Client: Which surface of the target does this binder cover?

Consultant: A mostly helical patch on 30S ribosomal protein S9, where leucines, isoleucines and a tyrosine lie among charged side chains, with a few loop residues alongside. All structures and binding outcomes here come from computation, not measurement.

Client: Here is the target sequence: MGKIFVGRRKRAVARVRVEKGERNIIVNHTPIENFPKIAQLKILEPLLIAGNENFKISANVRGGGIMGQAEAIAQGIAKGLVSLEGEELKRKFLDYDRNLLIPDVRRTEPHKPSRSKKGPRRHKQRSKR

And here is the starting minibinder, 71 residues long: MSMEEFKKMLEQVGNNDVAKMVLILQQLRTAKSRKDRRWLLNLLIKIAKRSGRAHLVHYAEEFRREVEAEQ

Modelled complex:
């Protein structure tokens, strides 16, 4: 179970491995506790959304600033967790923060409200939220 | 982190209930006082309920039961 998942935010790129096991989170060969607390919170949000912190996580991150790195790592973790836990967790992440699974795709126009957030097709959903 | 530093950090997080829950869980890993642990567990449940996310409420309640059973 050594598959690597890539997360990106601005210039930051994170390569993340997620495995089931006792909680152990290493970023750039350093325990996560050595990171600024705010960055730690961002990195750990996917685990809370998953409702289980019993994962071994190894991340290597480069580029960007500290919060961009934290976001990139969080994206990699979210992708890895979905790979392990499946579609139900994917829906929880999309409902919480779409950027955890999908890069922020920006255009010169406002964000399209009909973009799919909860499954393949929802013409019937009222996306006025 | 000391409880004083924790409370200041909790204020810094602002309106992000998920981040607050993460911070509370981190503090629970190091809190040794039974008074502080109880206070943190009650706060965890309060924030989980405020989040409006049922799975977080269930997680927090299960976590509290596990912590209390370890005694």
């Amino acid at each position: 179970m050594g598959k690597i998942f890539v997360g990106r935010r601005k210039r930051a790129v994170a390569r993340v491995r997620v495995e089931k096991g006792e909680r152990n989170i290493i970023v750039n060969h350093t325990p996560i506790e050595n990171f600024p607390k705010i960055a730690q919170l961002k990195i750990l949000e996917p685990l809370l959304i998953a409702g289980n912190e019993n994962f071994k996580i190894s991340a290597n991150v480069r580029g960007g600033g500290i919060m961009g790195q934290a976001e990139a790592i969080a994206q990699g973790i979210a992708k890895g967790l979905v790979s392990l836990e499946g579609e139900e967790l994917k829906r929880k992440f999309l409902d919480y923060d779409r950027n955890l699974l999908i890069p922020d795709v920006r255009r010169t126009e406002p964000h399209k409200p009909s973009r799919s957030k909860k499954g393949p097709r929802r013409h019937k959903q009222r996306s006025k939220r | 982190m000391s409880m004083e530093e924790f409370k200041k950090m909790l204020e810094q997080v602002g309106n992000n209930d998920v981040a607050k829950m993460v911070l509370i869980l981190q503090q629970l890993r190091t809190a040794k006082s039974r008074k502080d642990r109880r206070w943190l567990l009650n706060l965890l449940i309060k924030i989980a309920k405020r989040s409006g996310r049922a799975h977080l409420v269930h997680y927090a309640e299960e976590f509290r039961r596990e912590v209390e059973a370890e005694q």

Each design is compared with the parent sequence, meaning the best so far, and edits are always in the binder. What happens with p.Val18Gly and p.His58Glu together?

Consultant: Val18, in helix 2, rests against target Glu45, Leu48, Ile49 and Tyr96, while His58, in helix 4, has no lasting contact. The pair gives a predicted loss, and the binder has no reliable placement. Removing the valine side chain is the likelier cause, though this design cannot separate the two.

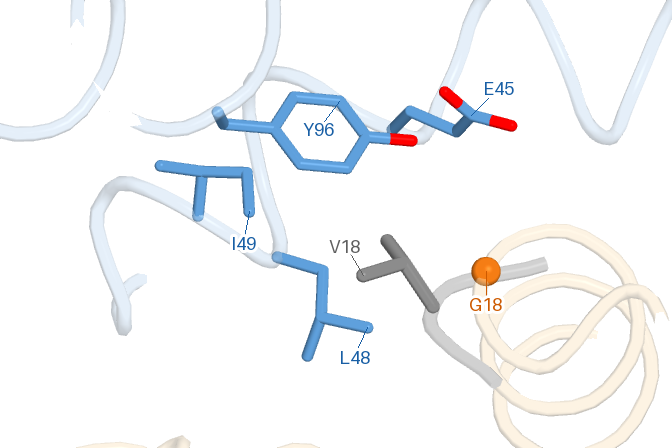
The p.Val18Gly edit overlaid on the parent pose, with the old side chain gray, the new residue orange, and target Glu45, Leu48, Ile49 and Tyr96 blue. Only one of the repeated predictions is pictured each time, with dashes for its possible hydrogen bonds; the text follows the consensus of the predictions, so the two can differ.

Client: And p.Val18Gly alone, at that same four-residue patch?

Consultant: The modelled interaction again gets weaker, with no dependable pose, so this edit is harmful by itself. Glycine probably leaves nonpolar target surface uncovered, and its flexibility may loosen the helix.

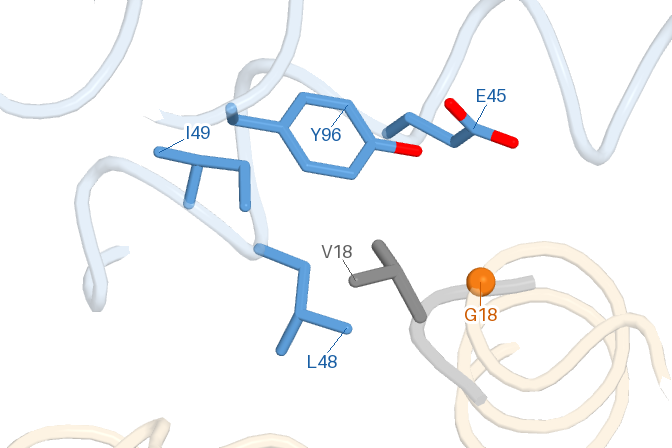
The p.Val18Gly edit on the parent pose, facing target Glu45, Leu48, Ile49 and Tyr96.

Client: What about p.Val22Met with p.Arg29Ser?

Consultant: Both are in helix 2. Val22 nestles among target Leu41, Leu44, Glu45 and Leu48. Arg29 forms a salt bridge with target Glu53 and lies against the like-charged target Arg23. The result is a predicted loss, with the binding geometry uncertain. Methionine may be too long, and serine cannot make the bridge; either could be responsible.

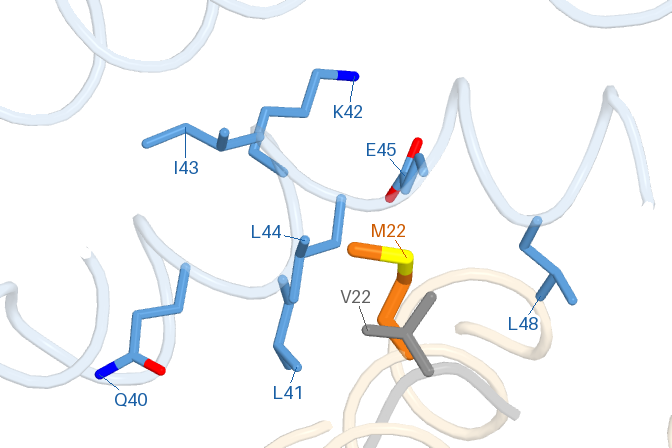
The p.Val22Met edit overlaid on the parent pose, near target Leu41, Leu44, Glu45 and Leu48.

Client: How do p.Met9Val and p.Met21Phe fare?

Consultant: Met9, in helix 1, touches target Lys37 and Ile38, and Met21, in helix 2, touches target Leu48. Replacing both weakens the modelled interaction and leaves no trustworthy pose. Methionine bends to fit its surroundings, which a short branched chain or a rigid ring may fail to do.

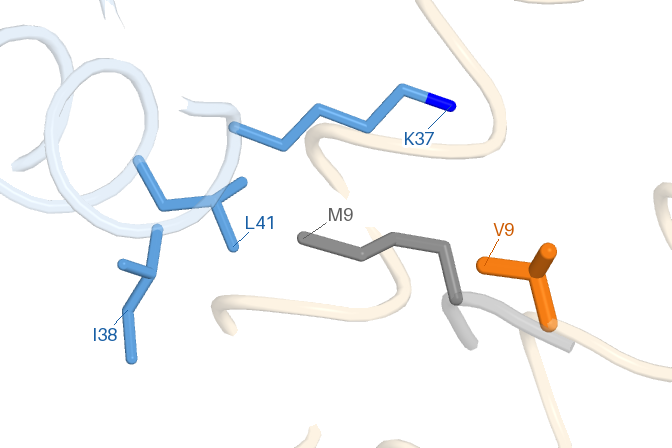
The p.Met9Val edit beside target Lys37, Ile38 and Leu41.

Client: Suppose p.Met21Phe comes with p.Arg53Leu instead.

Consultant: Besides Met21 on target Leu48, this alters the binder's loop residue Arg53, which leans on target Tyr96. It is another predicted loss, without a settled pose. Phenylalanine is common to both designs, which makes it a suspect, but neither isolates it.

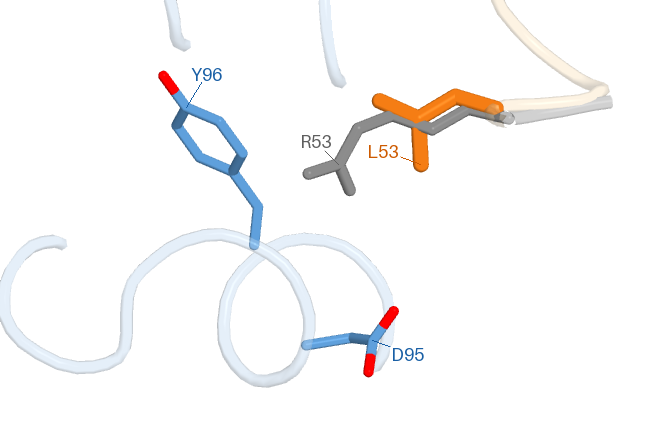
The p.Arg53Leu edit on the parent pose, with target Asp95 and Tyr96.

Client: What does p.Met9Tyr do?

Consultant: It replaces only the methionine lying against target Lys37 and Ile38, and the modelled interaction gets weaker. The new contacts cannot be read with confidence, but a bulky, stiff ring plausibly fits poorly between the binder and those side chains.

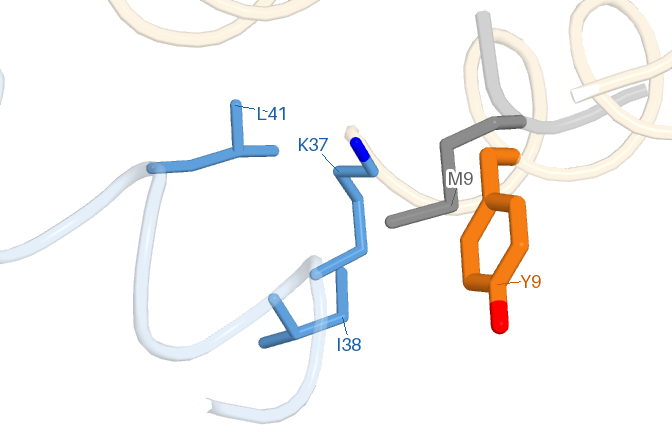
The p.Met9Tyr edit near target Lys37, Ile38 and Leu41.

Client: And p.Val22Ile plus p.His55Glu?

Consultant: Val22 sits among the target's leucines, and His55, in helix 4, contacts target Lys92. A predicted loss follows, and the binder's position is unclear. Even one extra carbon might crowd position 22, or the histidine might be what is missed.

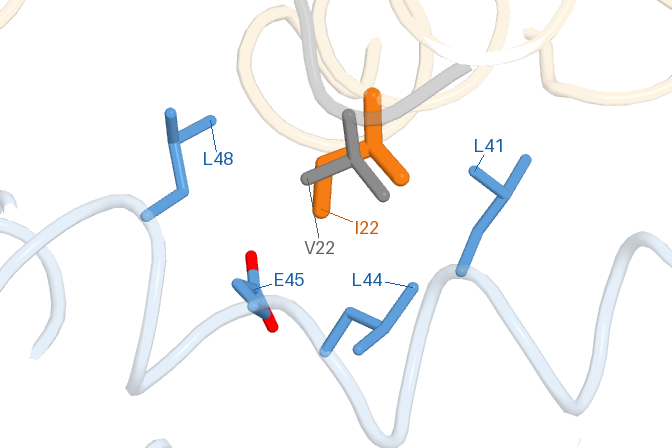
The p.Val22Ile edit among target Leu41, Leu44, Glu45 and Leu48.

Client: How about p.Met9Glu with p.Val22Trp?

Consultant: These change the contact with target Lys37 and Ile38 and the one with the leucine cluster. The modelled interaction comes out weaker, with no reliable pose. Tryptophan is probably too large for valine's place, and glutamate may suit target Ile38 poorly despite the neighbouring lysine.

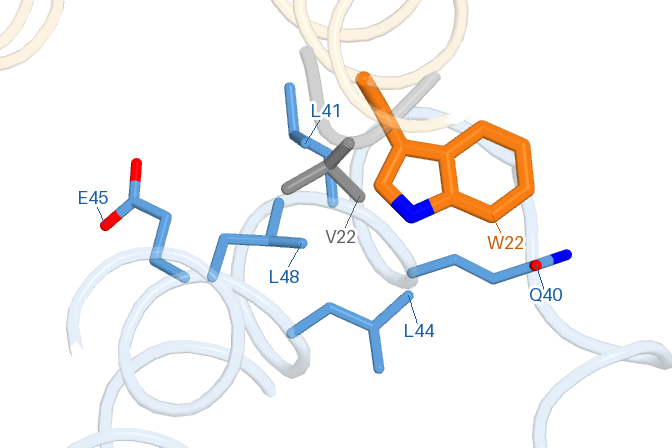
The p.Val22Trp edit with target Gln40, Leu41, Leu44, Glu45 and Leu48.

Client: What comes of p.Asn16Lys and p.Val22His?

Consultant: Asn16, in a loop, hydrogen-bonds to target Glu45, which Val22 also touches. This design shows a predicted loss and no convincing placement. Lysine could in principle pair with the glutamate, but polar histidine among leucines is likely to be costly. Their separate effects are unknown.

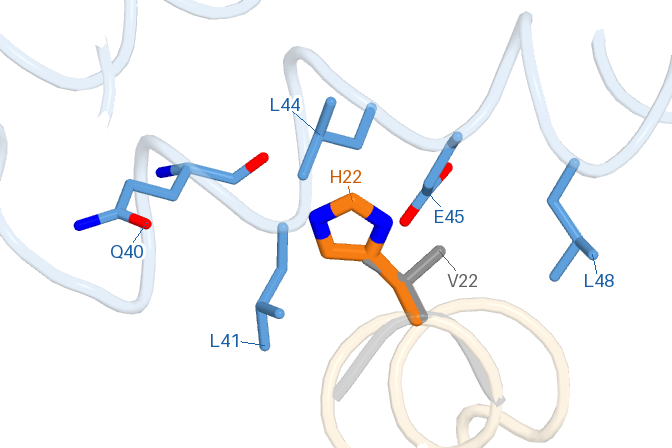
The p.Val22His edit overlaid on the parent pose, by target Leu41, Leu44, Glu45 and Leu48.

Client: What about p.Leu25Arg with p.Ala31Thr?

Consultant: Leu25, in helix 2, only grazes target Leu48 and Glu53, and the loop residue Ala31 has no steady partner. Together the edits bring a predicted gain, and both enter the parent sequence. Arg25 forms a salt bridge with target Glu53, while Thr31 still makes no lasting contact. Turning a marginal contact into a charge pair is the likely explanation, although threonine could contribute indirectly.

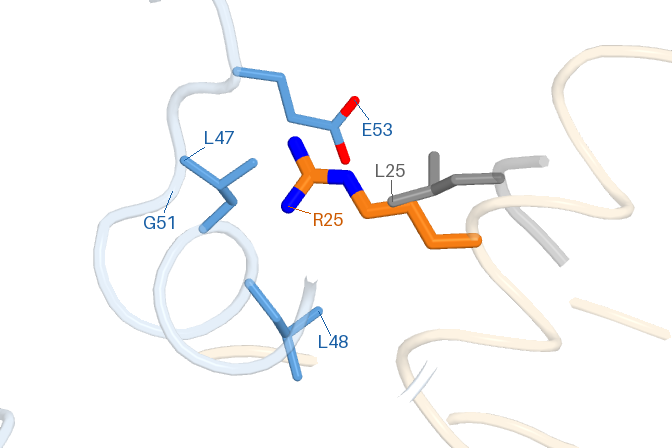
The p.Leu25Arg edit near target Leu47, Leu48, Gly51 and Glu53.

Client: On that parent sequence, what does p.Val18Arg do?

Consultant: Here Val18 lies against target Glu45 and Leu48. With arginine the modelled interaction gets weaker, and no pose is dependable. Since glycine also loses, the site seems to need a compact nonpolar side chain, even with an acid nearby.

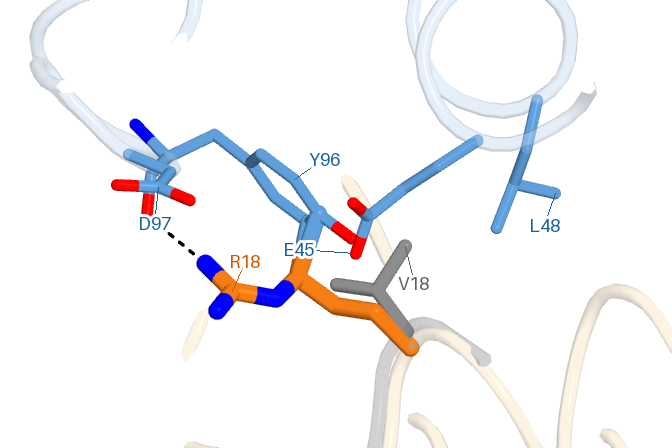
The p.Val18Arg edit with target Glu45, Leu48, Tyr96 and Asp97.

Client: And p.Val13Phe with p.Arg29Tyr?

Consultant: Val13, in helix 1, brushes target Ile38 and Leu41, while Arg29 bridges to target Glu53 and touches target Arg23. The predicted loss is large, and the arrangement of the complex is uncertain. Tyrosine, like serine earlier, gives up the positive charge, but crowding by phenylalanine could matter as much.

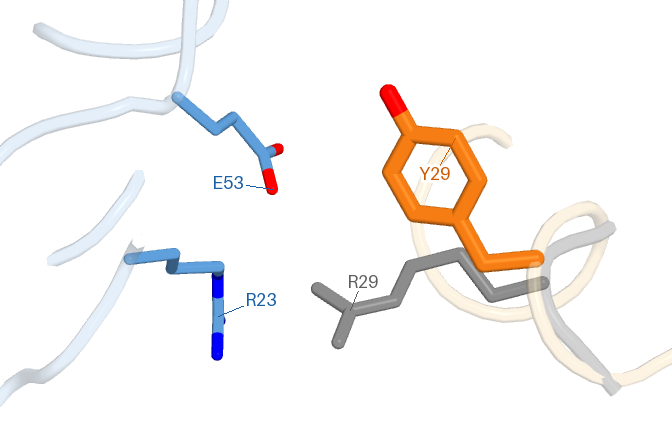
The p.Arg29Tyr edit on the parent pose, beside target Arg23 and Glu53.

Client: What happens with p.Met21Phe by itself?

Consultant: Met21 rests on target Leu48, and this single edit makes the modelled interaction far weaker. No reliable pose remains. The ring probably cannot fit where the flexible chain does, which could also account for the two earlier designs containing it.

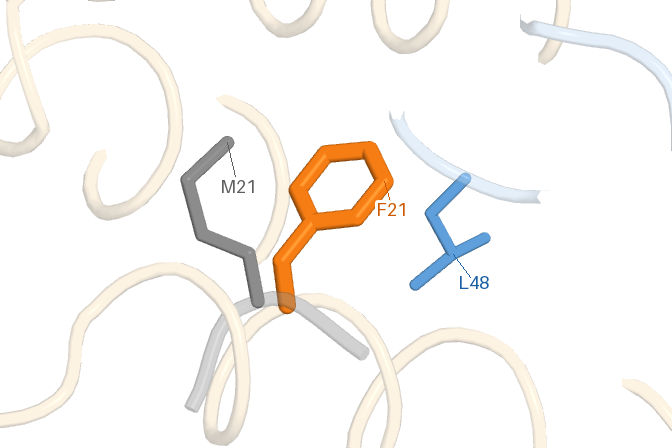
The p.Met21Phe edit next to target Leu48.

Client: How do p.Gln26Glu and p.Arg53Lys fare?

Consultant: In the parent sequence, Gln26 of helix 2 hydrogen-bonds to target Lys37 and touches target Leu44, and binder Arg53 hydrogen-bonds to the backbone of target Tyr96. The modelled interaction gets stronger, so both edits are carried forward. Glu26 keeps the leucine contact and forms a salt bridge with target Arg23, though it sits near the like-charged target Glu53. Binder Lys53 pairs with target Asp95, and binder Asn16 adds a hydrogen bond to target Tyr96. The new charge pairs plausibly outweigh the repulsion, but neither edit can take sole credit.

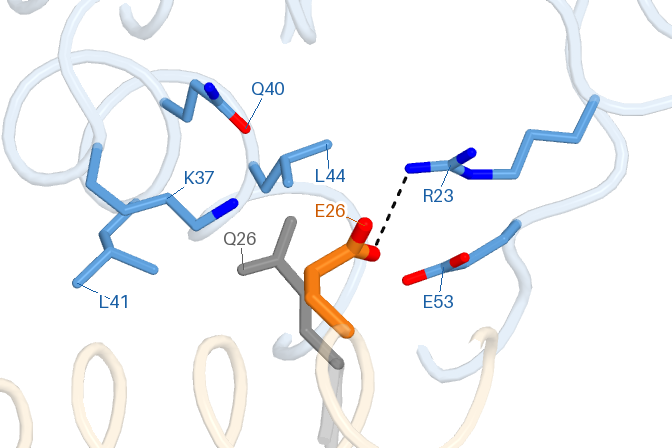
The p.Gln26Glu edit amid target Arg23, Lys37, Leu44 and Glu53.

Client: What about p.Phe63Ile?

Consultant: Phe63, in helix 4, has no steady contact with the target. The edit gives a large predicted gain and joins the parent sequence. Ile63 has no steady contact either, but others shift: binder His55 hydrogen-bonds to the backbone of target Ile49, and binder Tyr59 reaches target Asn52. Binder Glu66 comes near the like-charged target Glu53, against which binder Arg25 no longer packs, although their salt bridge remains. Perhaps the smaller side chain lets helix 4 settle differently; the contacts give no direct explanation.

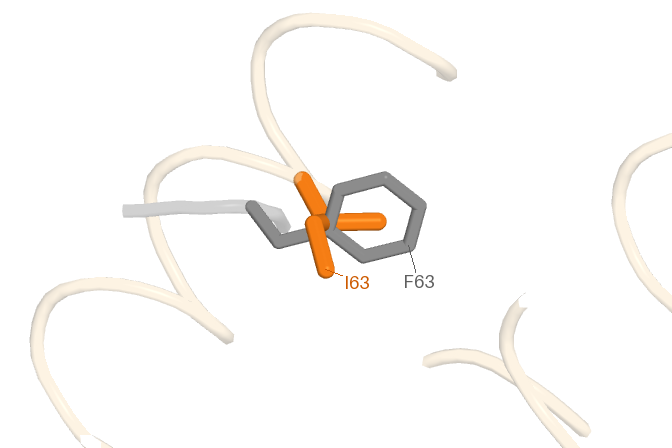
The p.Phe63Ile edit, with no target residue close enough to draw.

Client: And p.Met1Gly with p.Glu62Asp?

Consultant: Met1, at the binder's tip, lies on target Lys37, and Glu62, in helix 4, just reaches target Gly51. This is a large predicted loss. Neither new residue holds a contact. Binder Val18 also loses its packing with target Leu48, binder Arg29 its packing with target Arg23, and binder His55 its backbone hydrogen bond. That suggests a wider shift of the interface, which either edit might cause.

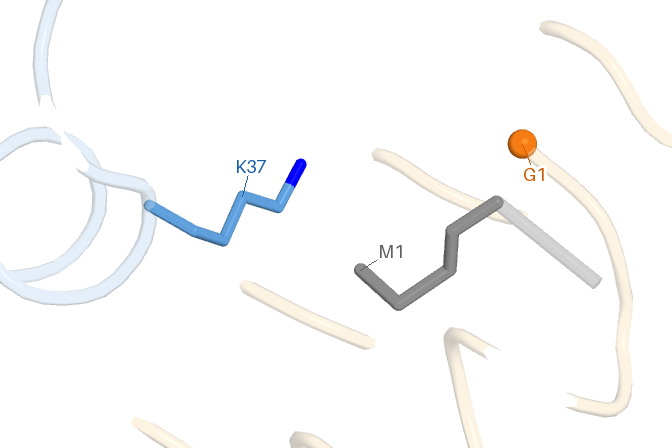
The p.Met1Gly edit beside target Lys37.

Client: What comes of p.Asn16Ser with p.His55Glu?

Consultant: Asn16 hydrogen-bonds to target Glu45 and Tyr96, while His55 bonds to the backbone of target Ile49 and touches target Lys92. The modelled interaction becomes much weaker. Ser16 only skims target Glu45, and Glu55 gains a salt bridge with target Lys92 but lacks the backbone bond. Binder Tyr59 also leaves target Asn52. A new charge pair apparently cannot repay the lost hydrogen bonds.

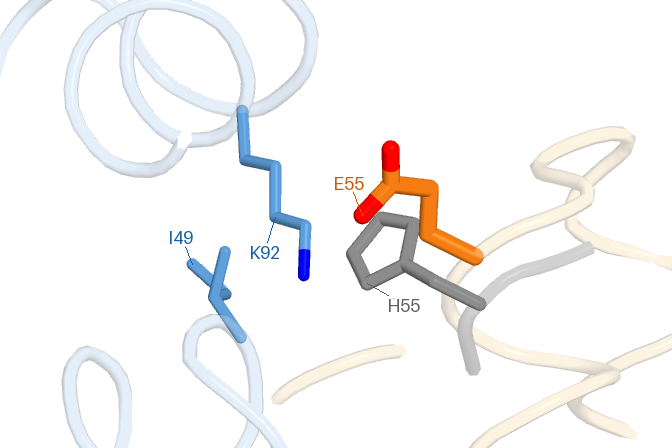
The p.His55Glu edit with target Ile49 and Lys92.

Client: What does p.Glu66Gly do?

Consultant: Glu66, in helix 4, sits close to target Glu53, acid beside acid. Removing it produces a predicted loss. Gly66 has no lasting contact, and binder Tyr59 slips off target Asn52. Glycine may destabilize the helix by more than any relief from repulsion is worth.

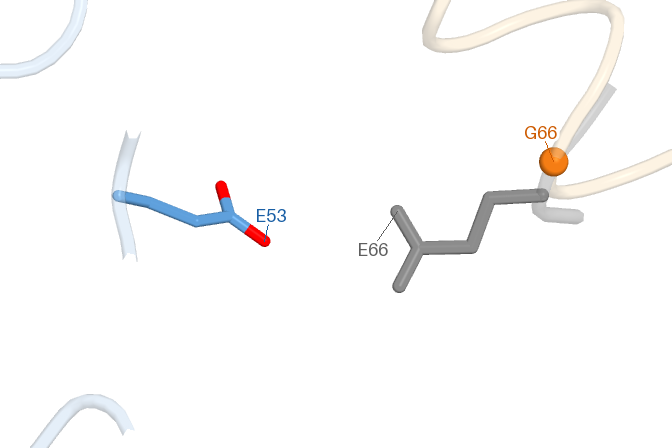
The p.Glu66Gly edit near target Glu53.

Client: And p.Met9Leu?

Consultant: Met9 still lies against target Lys37 and Ile38. The modelled interaction is essentially unchanged, so the parent sequence keeps methionine. Leucine makes the same contacts, although binder His55 loses its bond to the target backbone. Given the result with tyrosine, a medium-sized aliphatic chain seems to suit this position.

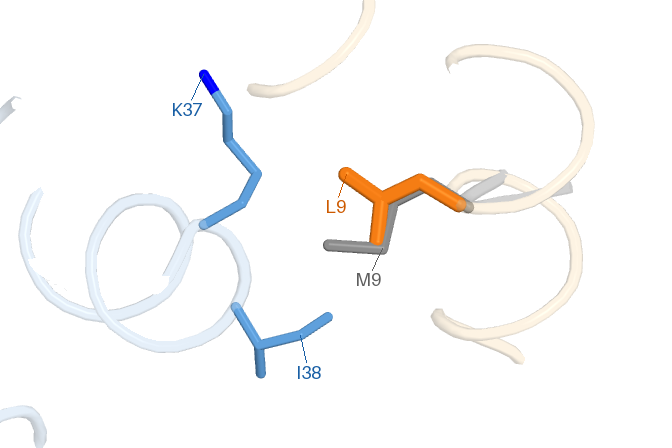
The p.Met9Leu edit against target Lys37 and Ile38.

Client: Which design is best overall?

Consultant: The one carrying p.Leu25Arg, p.Gln26Glu, p.Ala31Thr, p.Arg53Lys and p.Phe63Ile. It shows a large predicted gain over the start, and its interface is modelled with confidence. Its sequence is: MSMEEFKKMLEQVGNNDVAKMVLIREQLRTTKSRKDRRWLLNLLIKIAKRSGKAHLVHYAEEIRREVEAEQ

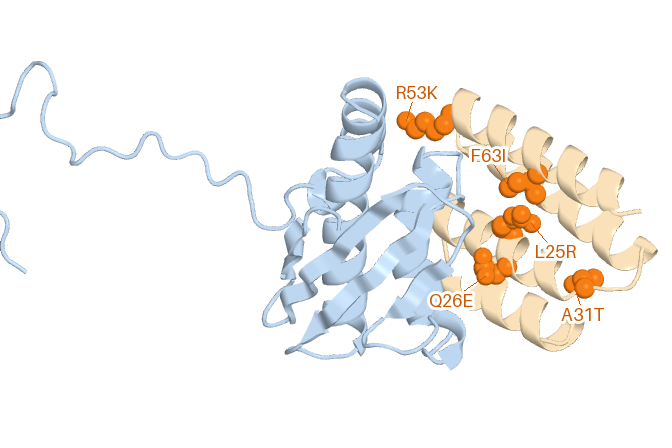
The whole final complex, with the target pale blue, the binder pale orange, and side chains that differ from the start as orange spheres.

Client: So what does this target want from a binder?

Consultant: The predictions favor a closely fitted nonpolar centre. Binder Val18, Met21 and Val22 gather around target Leu48, and methionine or leucine at binder position 9 covers target Lys37 and Ile38. The case for Val22 is less direct, because every replacement comes with a second edit.

Around that centre, they favor hydrogen bonds from binder Asn16 and His55, plus complementary charges: binder Arg25 and Arg29 for target Glu53, binder Glu26 for target Arg23, and binder Lys53 for target Asp95. This evidence also comes from paired edits. Away from the contact surface, isoleucine is strongly preferred to phenylalanine at binder position 63.

In the binder, the predictions argue against aromatic rings at positions 9 and 21, glycine or arginine at 18, glycine at 66, and probably anything larger than valine at 22. They also disfavor shortening Met1 and Glu62 together, or giving up the hydrogen bonds of Asn16 and His55 for a salt bridge.